# Mutating a minibinder against a glutaredoxin domain-containing protein

The target is a glutaredoxin domain-containing protein from an Elusimicrobiota bacterium.

Target sequence: MVKKVKVYALSTCGWCRKTTEWLKKNNIRAEVIYTDRIEDPAEKEKLSAEARAKAGRLTFPTVVICDASDECVITGYDPAEMERKLLK

Starting binder: SYSINEIIEIIFKLVKQEEYDYASVYVLELLKRGREESSHKKEVKKVKDRLKKLGYDQIFDFELFEEAINQ

Structure prediction before any mutation:
């Protein structure tokens, strides 16, 4: 089953970099959204609000994994949880 | 344009408000100034040290601060 992965990130965030590097190393395609790089204020606030809604607070990275109707949210750099959700 | 001290004030105001994506924009500017001017590297180090003391090392990549200081 193909899972869709979205990462809300900051370009200044080390745990965000470790997360995207882990995903790339494991050949996981992900949409990475660097909210600090968004120039349009309305788009920035929309995406930041989405991240906040998923994680319960605005924190980076926030990884959202969707398959069919299931959704899993991982906050921070958590390779064990990413492995469990994406590789098993 | 903002002075380096004004940039630092804005960073910590936004961090206290948990507005990390906006704070990140000013962190990028601070790091740019540290790379461009040796006289600003002391301020970059001070900000790094203060963020670390306050426990923000999981939100901000301190390697970027070190790179700006050591360039």
């Amino acid at each position: 089953m193909v899972k869709k992965v979205k990462v809300y990130a900051l370009s200044t965030c080390g745990w965000c970099r470790k997360t995207t590097e882990w995903l790339k190393k494991n050949n996981i395609r992900a949409e990475v959204i660097y909210t600090d790089r968004i120039e349009d204020p309305a788009e920035k606030e929309k995406l930041s609000a989405e991240a906040r809604a998923k994680a319960g607070r605005l924190t980076f990275p926030t990884v959202v994994i969707c398959d069919a109707s299931d959704e899993c949210v991982i906050t921070g750099y958590d390779p064990a949880e990413m492995e469990r959700k994406l590789l098993k | 344009s903002y002075s380096i001290n004004e940039i630092i004030e804005i960073i910590f105001k936004l961090v206290k408000q948990e507005e990390y994506d906006y704070a990140s924009v000013y962190v990028l500017e601070l790091l740019k100034r540290g790379r461009e001017e040796s006289s600003h590297k002391k301020e970059v180090k001070k900000v790094k040290d203060r963020l670390k003391k306050l426990g923000y090392d999981q939100i901000f990549d301190f390697e970027l601060f070190e790179e700006a200081i050591n360039q």

The structures here are models, so every effect on binding is a prediction, not a measurement.

## 1. What do Y22S and L28D do to the starting binder?

Result: The mutant ranks worse, and the starting design remains the reference. On the binder's second helix, Y22 rests against target K44 and L28 against target T12. Smaller, polar replacements probably give up that packing, and the mutant has no reliably modeled position on the target.

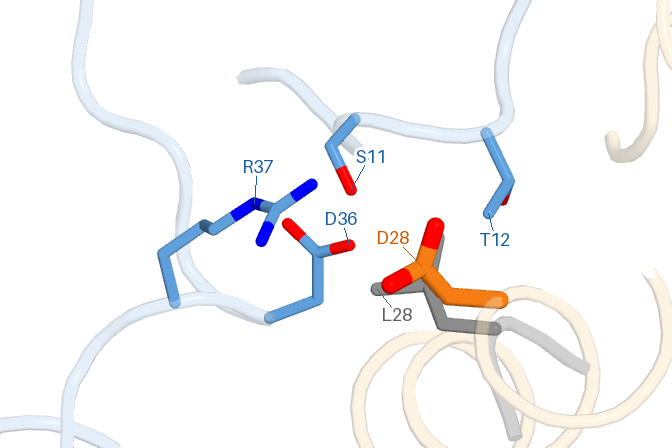
L28D near target S11, T12, D36 and R37, with the old side chain gray, the new one orange and target residues blue. Throughout, dashed lines are the polar contacts of just the one model drawn; some don't hold up in repeat predictions, and the text doesn't count them.

## 2. How does the binder fare with Y20F, Y22L and L28S?

Result: It scores below the reference. Y20, which only grazes target L10, loses its hydroxyl, while the side chains against target K44 and T12 both shrink. The binding mode becomes uncertain, and keeping position 22 hydrophobic is not enough in this combination.

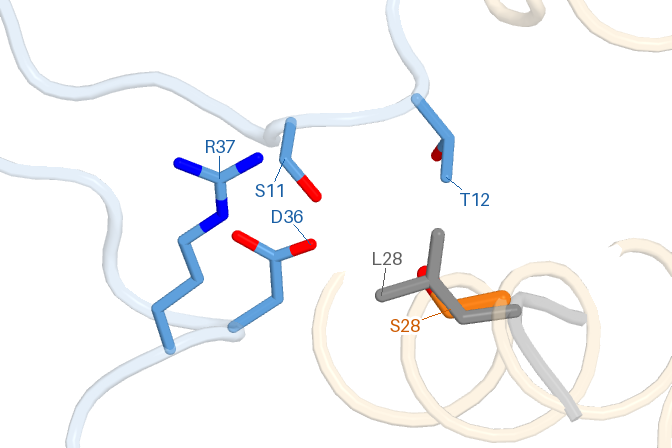
L28S beside target S11, T12, D36 and R37.

## 3. What follows from E19R and V25I?

Result: Predicted binding is greatly improved, and this mutant becomes the reference. Binder loop residue E19 has no lasting contact, whereas R19 forms a salt bridge with target E45, despite the like charge of target R52 nearby. I25 only brushes target D36, which V25 packs against, and target K44. Binder D21 gains a backbone hydrogen bond to target K44. The new charge pair is a plausible cause, though neither mutation is tested alone.

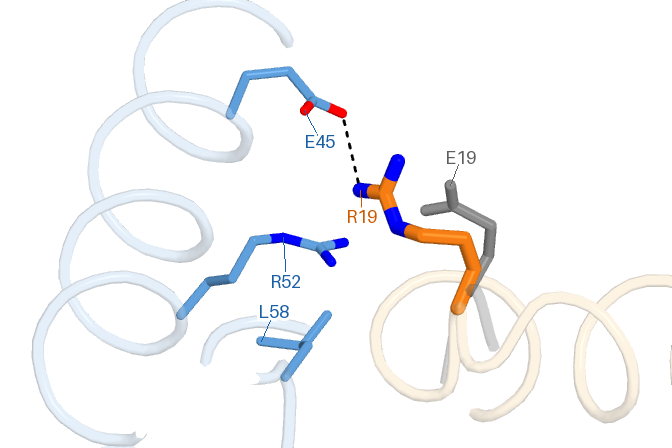
E19R with target E45, R52 and L58.

## 4. What is the effect of I25V, Y56L and I59T?

Result: The mutant ranks better and takes over as the reference, retaining R19. Position 25 returns to valine with the same faint contacts, and loop position 56 stays clear of the target. Binder T59, like I59, lightly touches target L10 and T12 to G14. Its neighbor Q58 gains backbone hydrogen bonds with target G14 and W15, plus a further hydrogen bond to W15, suggesting that the binder loop sits more snugly.

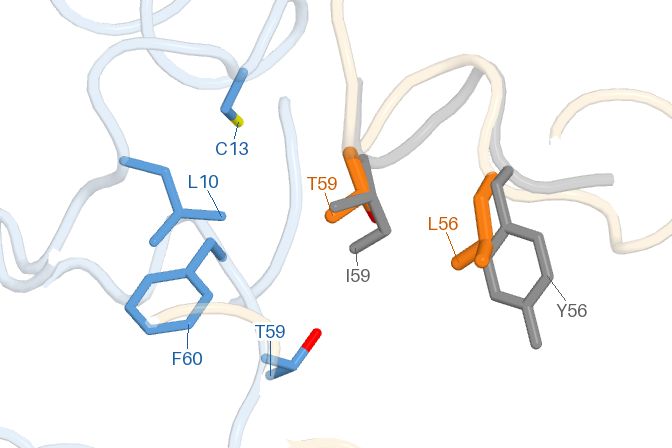
I59T and Y56L, with target L10, C13, T59 and F60.

## 5. What happens with Y20L, D21W and T59S?

Result: The calculation strongly disfavors this mutant, which has no dependable placement. In the reference, binder Y20 packs against target F60, and binder D21 hydrogen-bonds to target S48 and, through backbone, K44. Leucine removes an aromatic contact, and bulky tryptophan probably cannot reproduce the aspartate's fit. Serine also trims the lightly engaged binder T59.

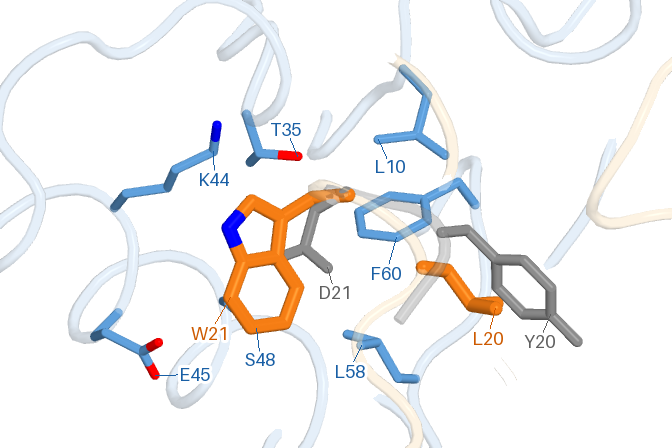
D21W and Y20L among target L10, T35, K44, E45, S48, L58 and F60.

## 6. How do Y22T, L28H and Q58W compare with the reference?

Result: They score far below it, with no trustworthy model of the complex. Binder Y22 both packs on target K44 and hydrogen-bonds to target E45, a span threonine is unlikely to cover. Histidine puts a polar ring where L28 meets target T12, and tryptophan may crowd the loop where Q58 engages target G14 and W15.

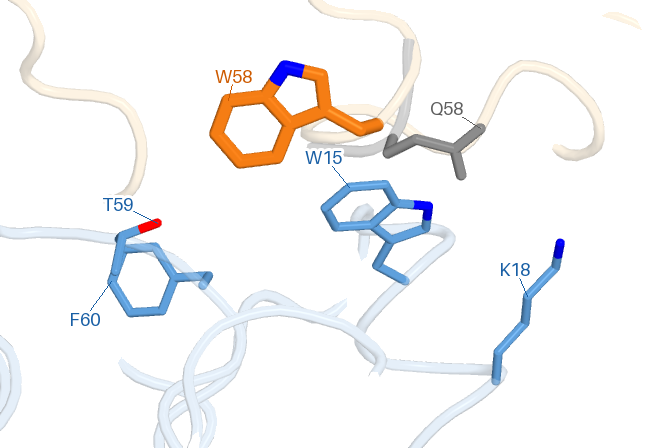
Q58W near target W15, K18, T59 and F60.

## 7. What comes of E18R, R19W and D61N?

Result: Predicted binding is sharply reduced, and the binder's position is unresolved. E18 only skims target L58, but the other mutations remove charges that form salt bridges: binder R19 with target E45, and binder D61 with target R17. Asparagine could in principle keep D61's backbone hydrogen bond with target T12, but not its ionic pairing.

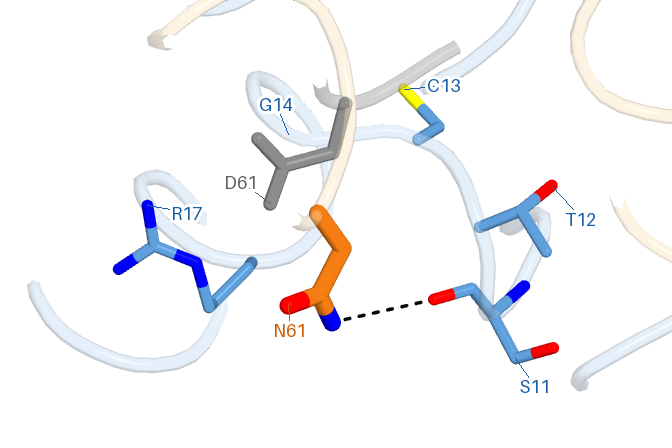
D61N beside target S11, T12, C13, G14 and R17.

## 8. Where do S24R, T59V and D61E leave the design?

Result: The mutant ranks much worse and finds no convincing pose. Binder S24 nestles against target L10 and D36 and hydrogen-bonds to target T12 and D36, probably leaving little room for arginine. Valine removes the hydroxyl of binder T59. Glutamate keeps D61's charge, but its extra length may fit poorly against target G14.

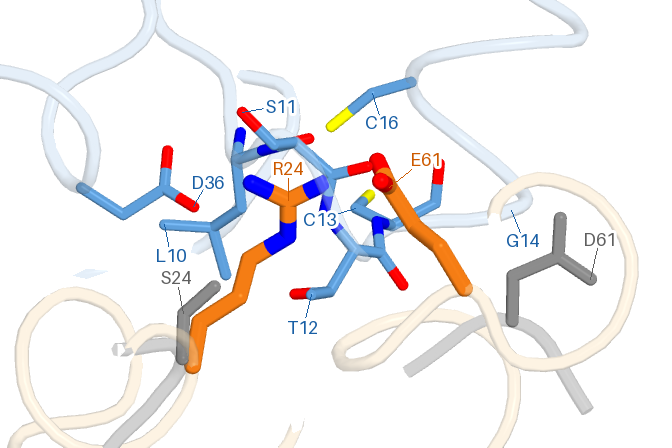
D61E and S24R, overlaid on the earlier design's pose, with target L10 to G14, C16 and D36.

## 9. What do L14N and E67K change?

Result: The pair is predicted to be highly damaging. Neither position, in the binder's first and fourth helices, makes a steady target contact before or after. Yet the R19 bridge to target E45 and the D21 backbone bond to target K44 disappear, while binder V25 and V27 gain packing on target D36 and T12, respectively. The effect looks indirect, perhaps because asparagine disturbs the binder's own hydrophobic packing.

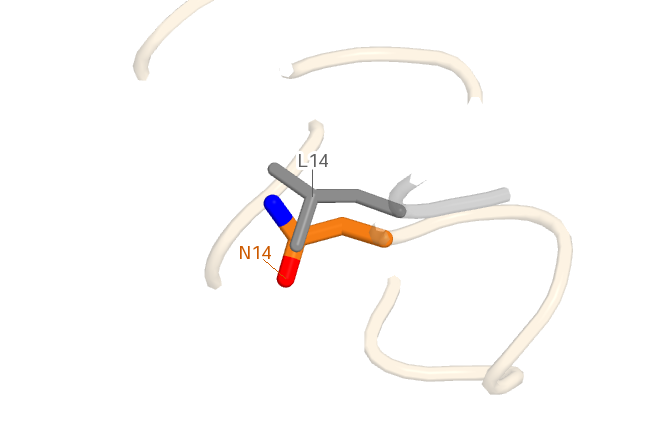
L14N, with no target residue close enough to be drawn.

## 10. How does the binder respond to S24A, K48R and F62V?

Result: The mutant scores above the reference and replaces it. A24 keeps the packing on target D36 but gives up serine's hydrogen bonds and its contact with target L10. Binder positions 48 and 62, in the third and fourth helices, make no steady target contact. Binder T59 gains a backbone hydrogen bond to target T12 and binder F60 now packs there, while Q58 loses its backbone bond with target W15. A closer fit around target T12 may explain the gain, but no single mutation can be credited.

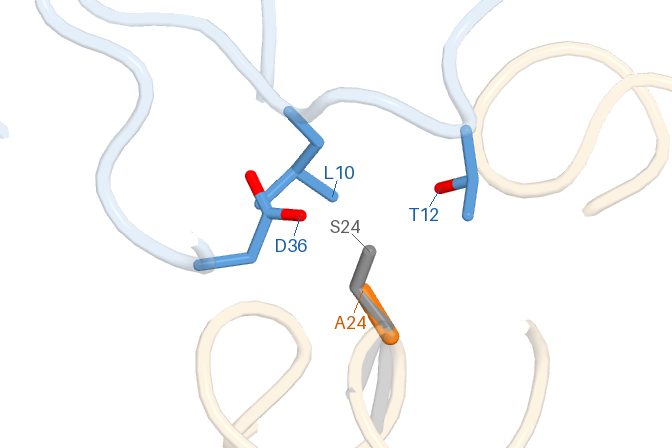
S24A with target L10, T12 and D36.

## 11. What results from D21W, Y22N and F60Q?

Result: Predicted binding falls steeply, and no clear arrangement emerges. Binder D21 now packs among target T35, K44 and L58 while bonding to S48, a site that seems too tight for tryptophan. The other mutations replace aromatic rings with amides, probably costing Y22's packing on target K44 and binder F60's on target T12.

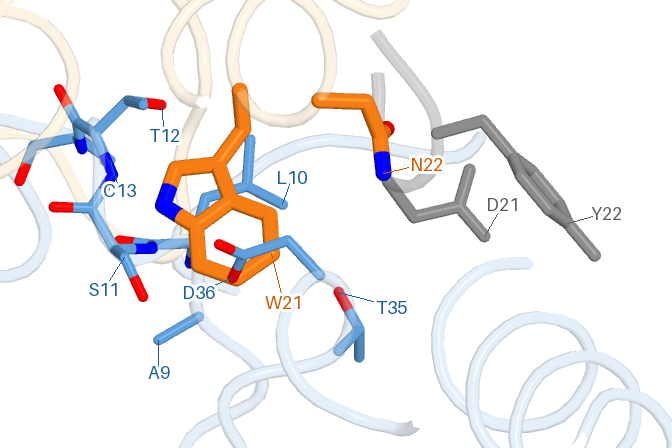
D21W and Y22N, overlaid on the earlier design's pose, with target A9 to C13, T35 and D36.

## 12. What about D21E, V27T and L64A?

Result: This mutant is heavily disfavored by the calculation, and its docking is uncertain. Glutamate preserves D21's charge but may overshoot target S48. Binder V27 makes only a glancing contact with target T12, whereas L64, on the fourth helix, packs against it, so alanine probably leaves a gap.

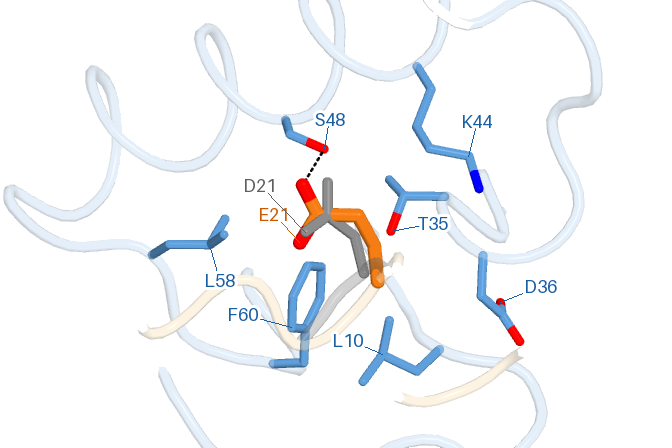
D21E among target L10, T35, D36, K44, S48, L58 and F60.

## 13. How do Y20F, L28F and F60P perform?

Result: Together they rank far worse, without a credible bound pose. Position 20 keeps a ring that could meet target F60 but loses its hydroxyl. Around target T12, phenylalanine may be too bulky to replace binder L28, while proline removes binder F60's ring and constrains a loop that binds through its backbone.

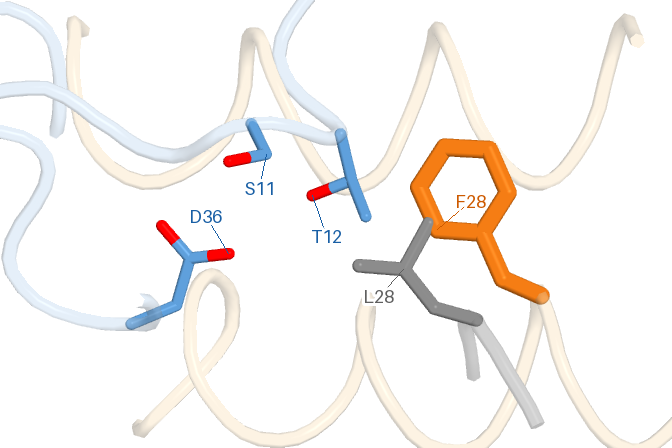
L28F, overlaid on the earlier design's pose, with target S11, T12 and D36.

## 14. What is the outcome of D21H, A24R and Q58H?

Result: The mutant scores far below the reference and cannot be placed with assurance. Histidine rings replace the compact D21, bonded to target S48, and the flexible Q58, lying against target W15. Arginine might seem a good partner for target D36, but the space at binder position 24 appears better suited to a small residue.

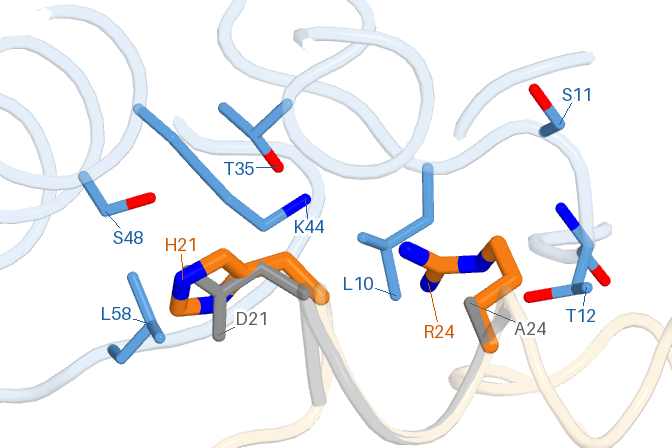
D21H and A24R, overlaid on the earlier design's pose, with target L10 to T12, T35, K44, S48 and L58.

## 15. What happens with E18R, Y22R and A24E?

Result: These mutations are predicted to be very damaging, leaving the binding mode in doubt. Each puts a charge near a like one: binder position 18 borders target R57, position 22 lies on target K44, and position 24 faces target D36. Repulsion may add to the loss of Y22's ring and to crowding at position 24.

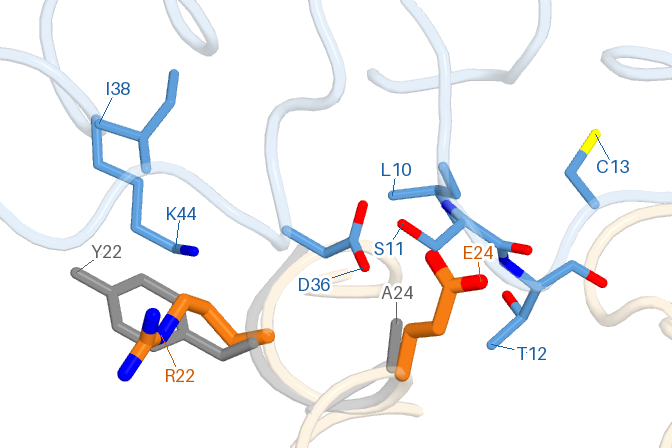
A24E and Y22R, overlaid on the earlier design's pose, with target L10 to C13, D36, I38 and K44.

## 16. What do Q58R and F60V do?

Result: Predicted binding is greatly reduced. Binder R58 still packs on target W15, but the backbone hydrogen bond with target G14 is gone. V60 merely brushes target T12 to G14, where binder F60 packs on T12. Binder A24 gains packing on target T12, which apparently does not make up for the looser loop.

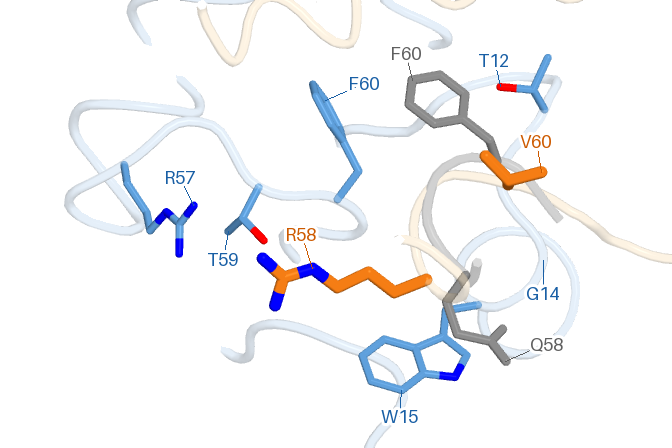
Q58R and F60V with target T12, G14, W15, R57, T59 and F60.

## The best design and what the target wants

Mutant 10 is the best overall, ranking far better than the start with a confidently predicted interface. It carries E19R, S24A, K48R, Y56L, I59T and F62V.

Final binder: SYSINEIIEIIFKLVKQERYDYAAVYVLELLKRGREESSHKKEVKKVRDRLKKLGLDQTFDVELFEEAINQ

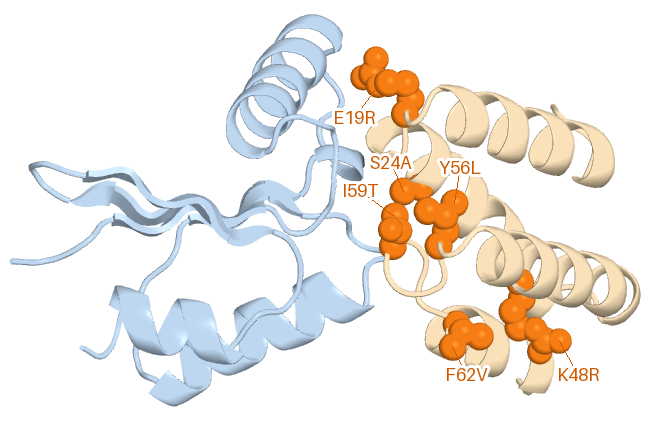
The final complex, with the target pale blue, the binder pale orange and side chains that differ from the start as orange spheres.

The predictions favor a binder loop that follows the target from T12 to W15. Binder Q58, T59 and D61 supply backbone hydrogen bonds, while hydrophobic L28, F60 and L64 pack around target T12. Acidic D61 and E63 pair with target R17.

Around the start of the binder's second helix, they favor arginine at 19 for target E45, tyrosine at 20 against target F60, a short aspartate at 21 for target S48, and tyrosine at 22 spanning target K44 and E45. Position 24, against target D36, suits a small alanine or serine.

The calculations argue against larger residues at binder positions 21 and 24, against replacing Y22, L28, Q58, F60 or D61, and against assuming that mutations outside the interface are harmless. Every mutant combines several changes, so these preferences for individual positions remain inferences.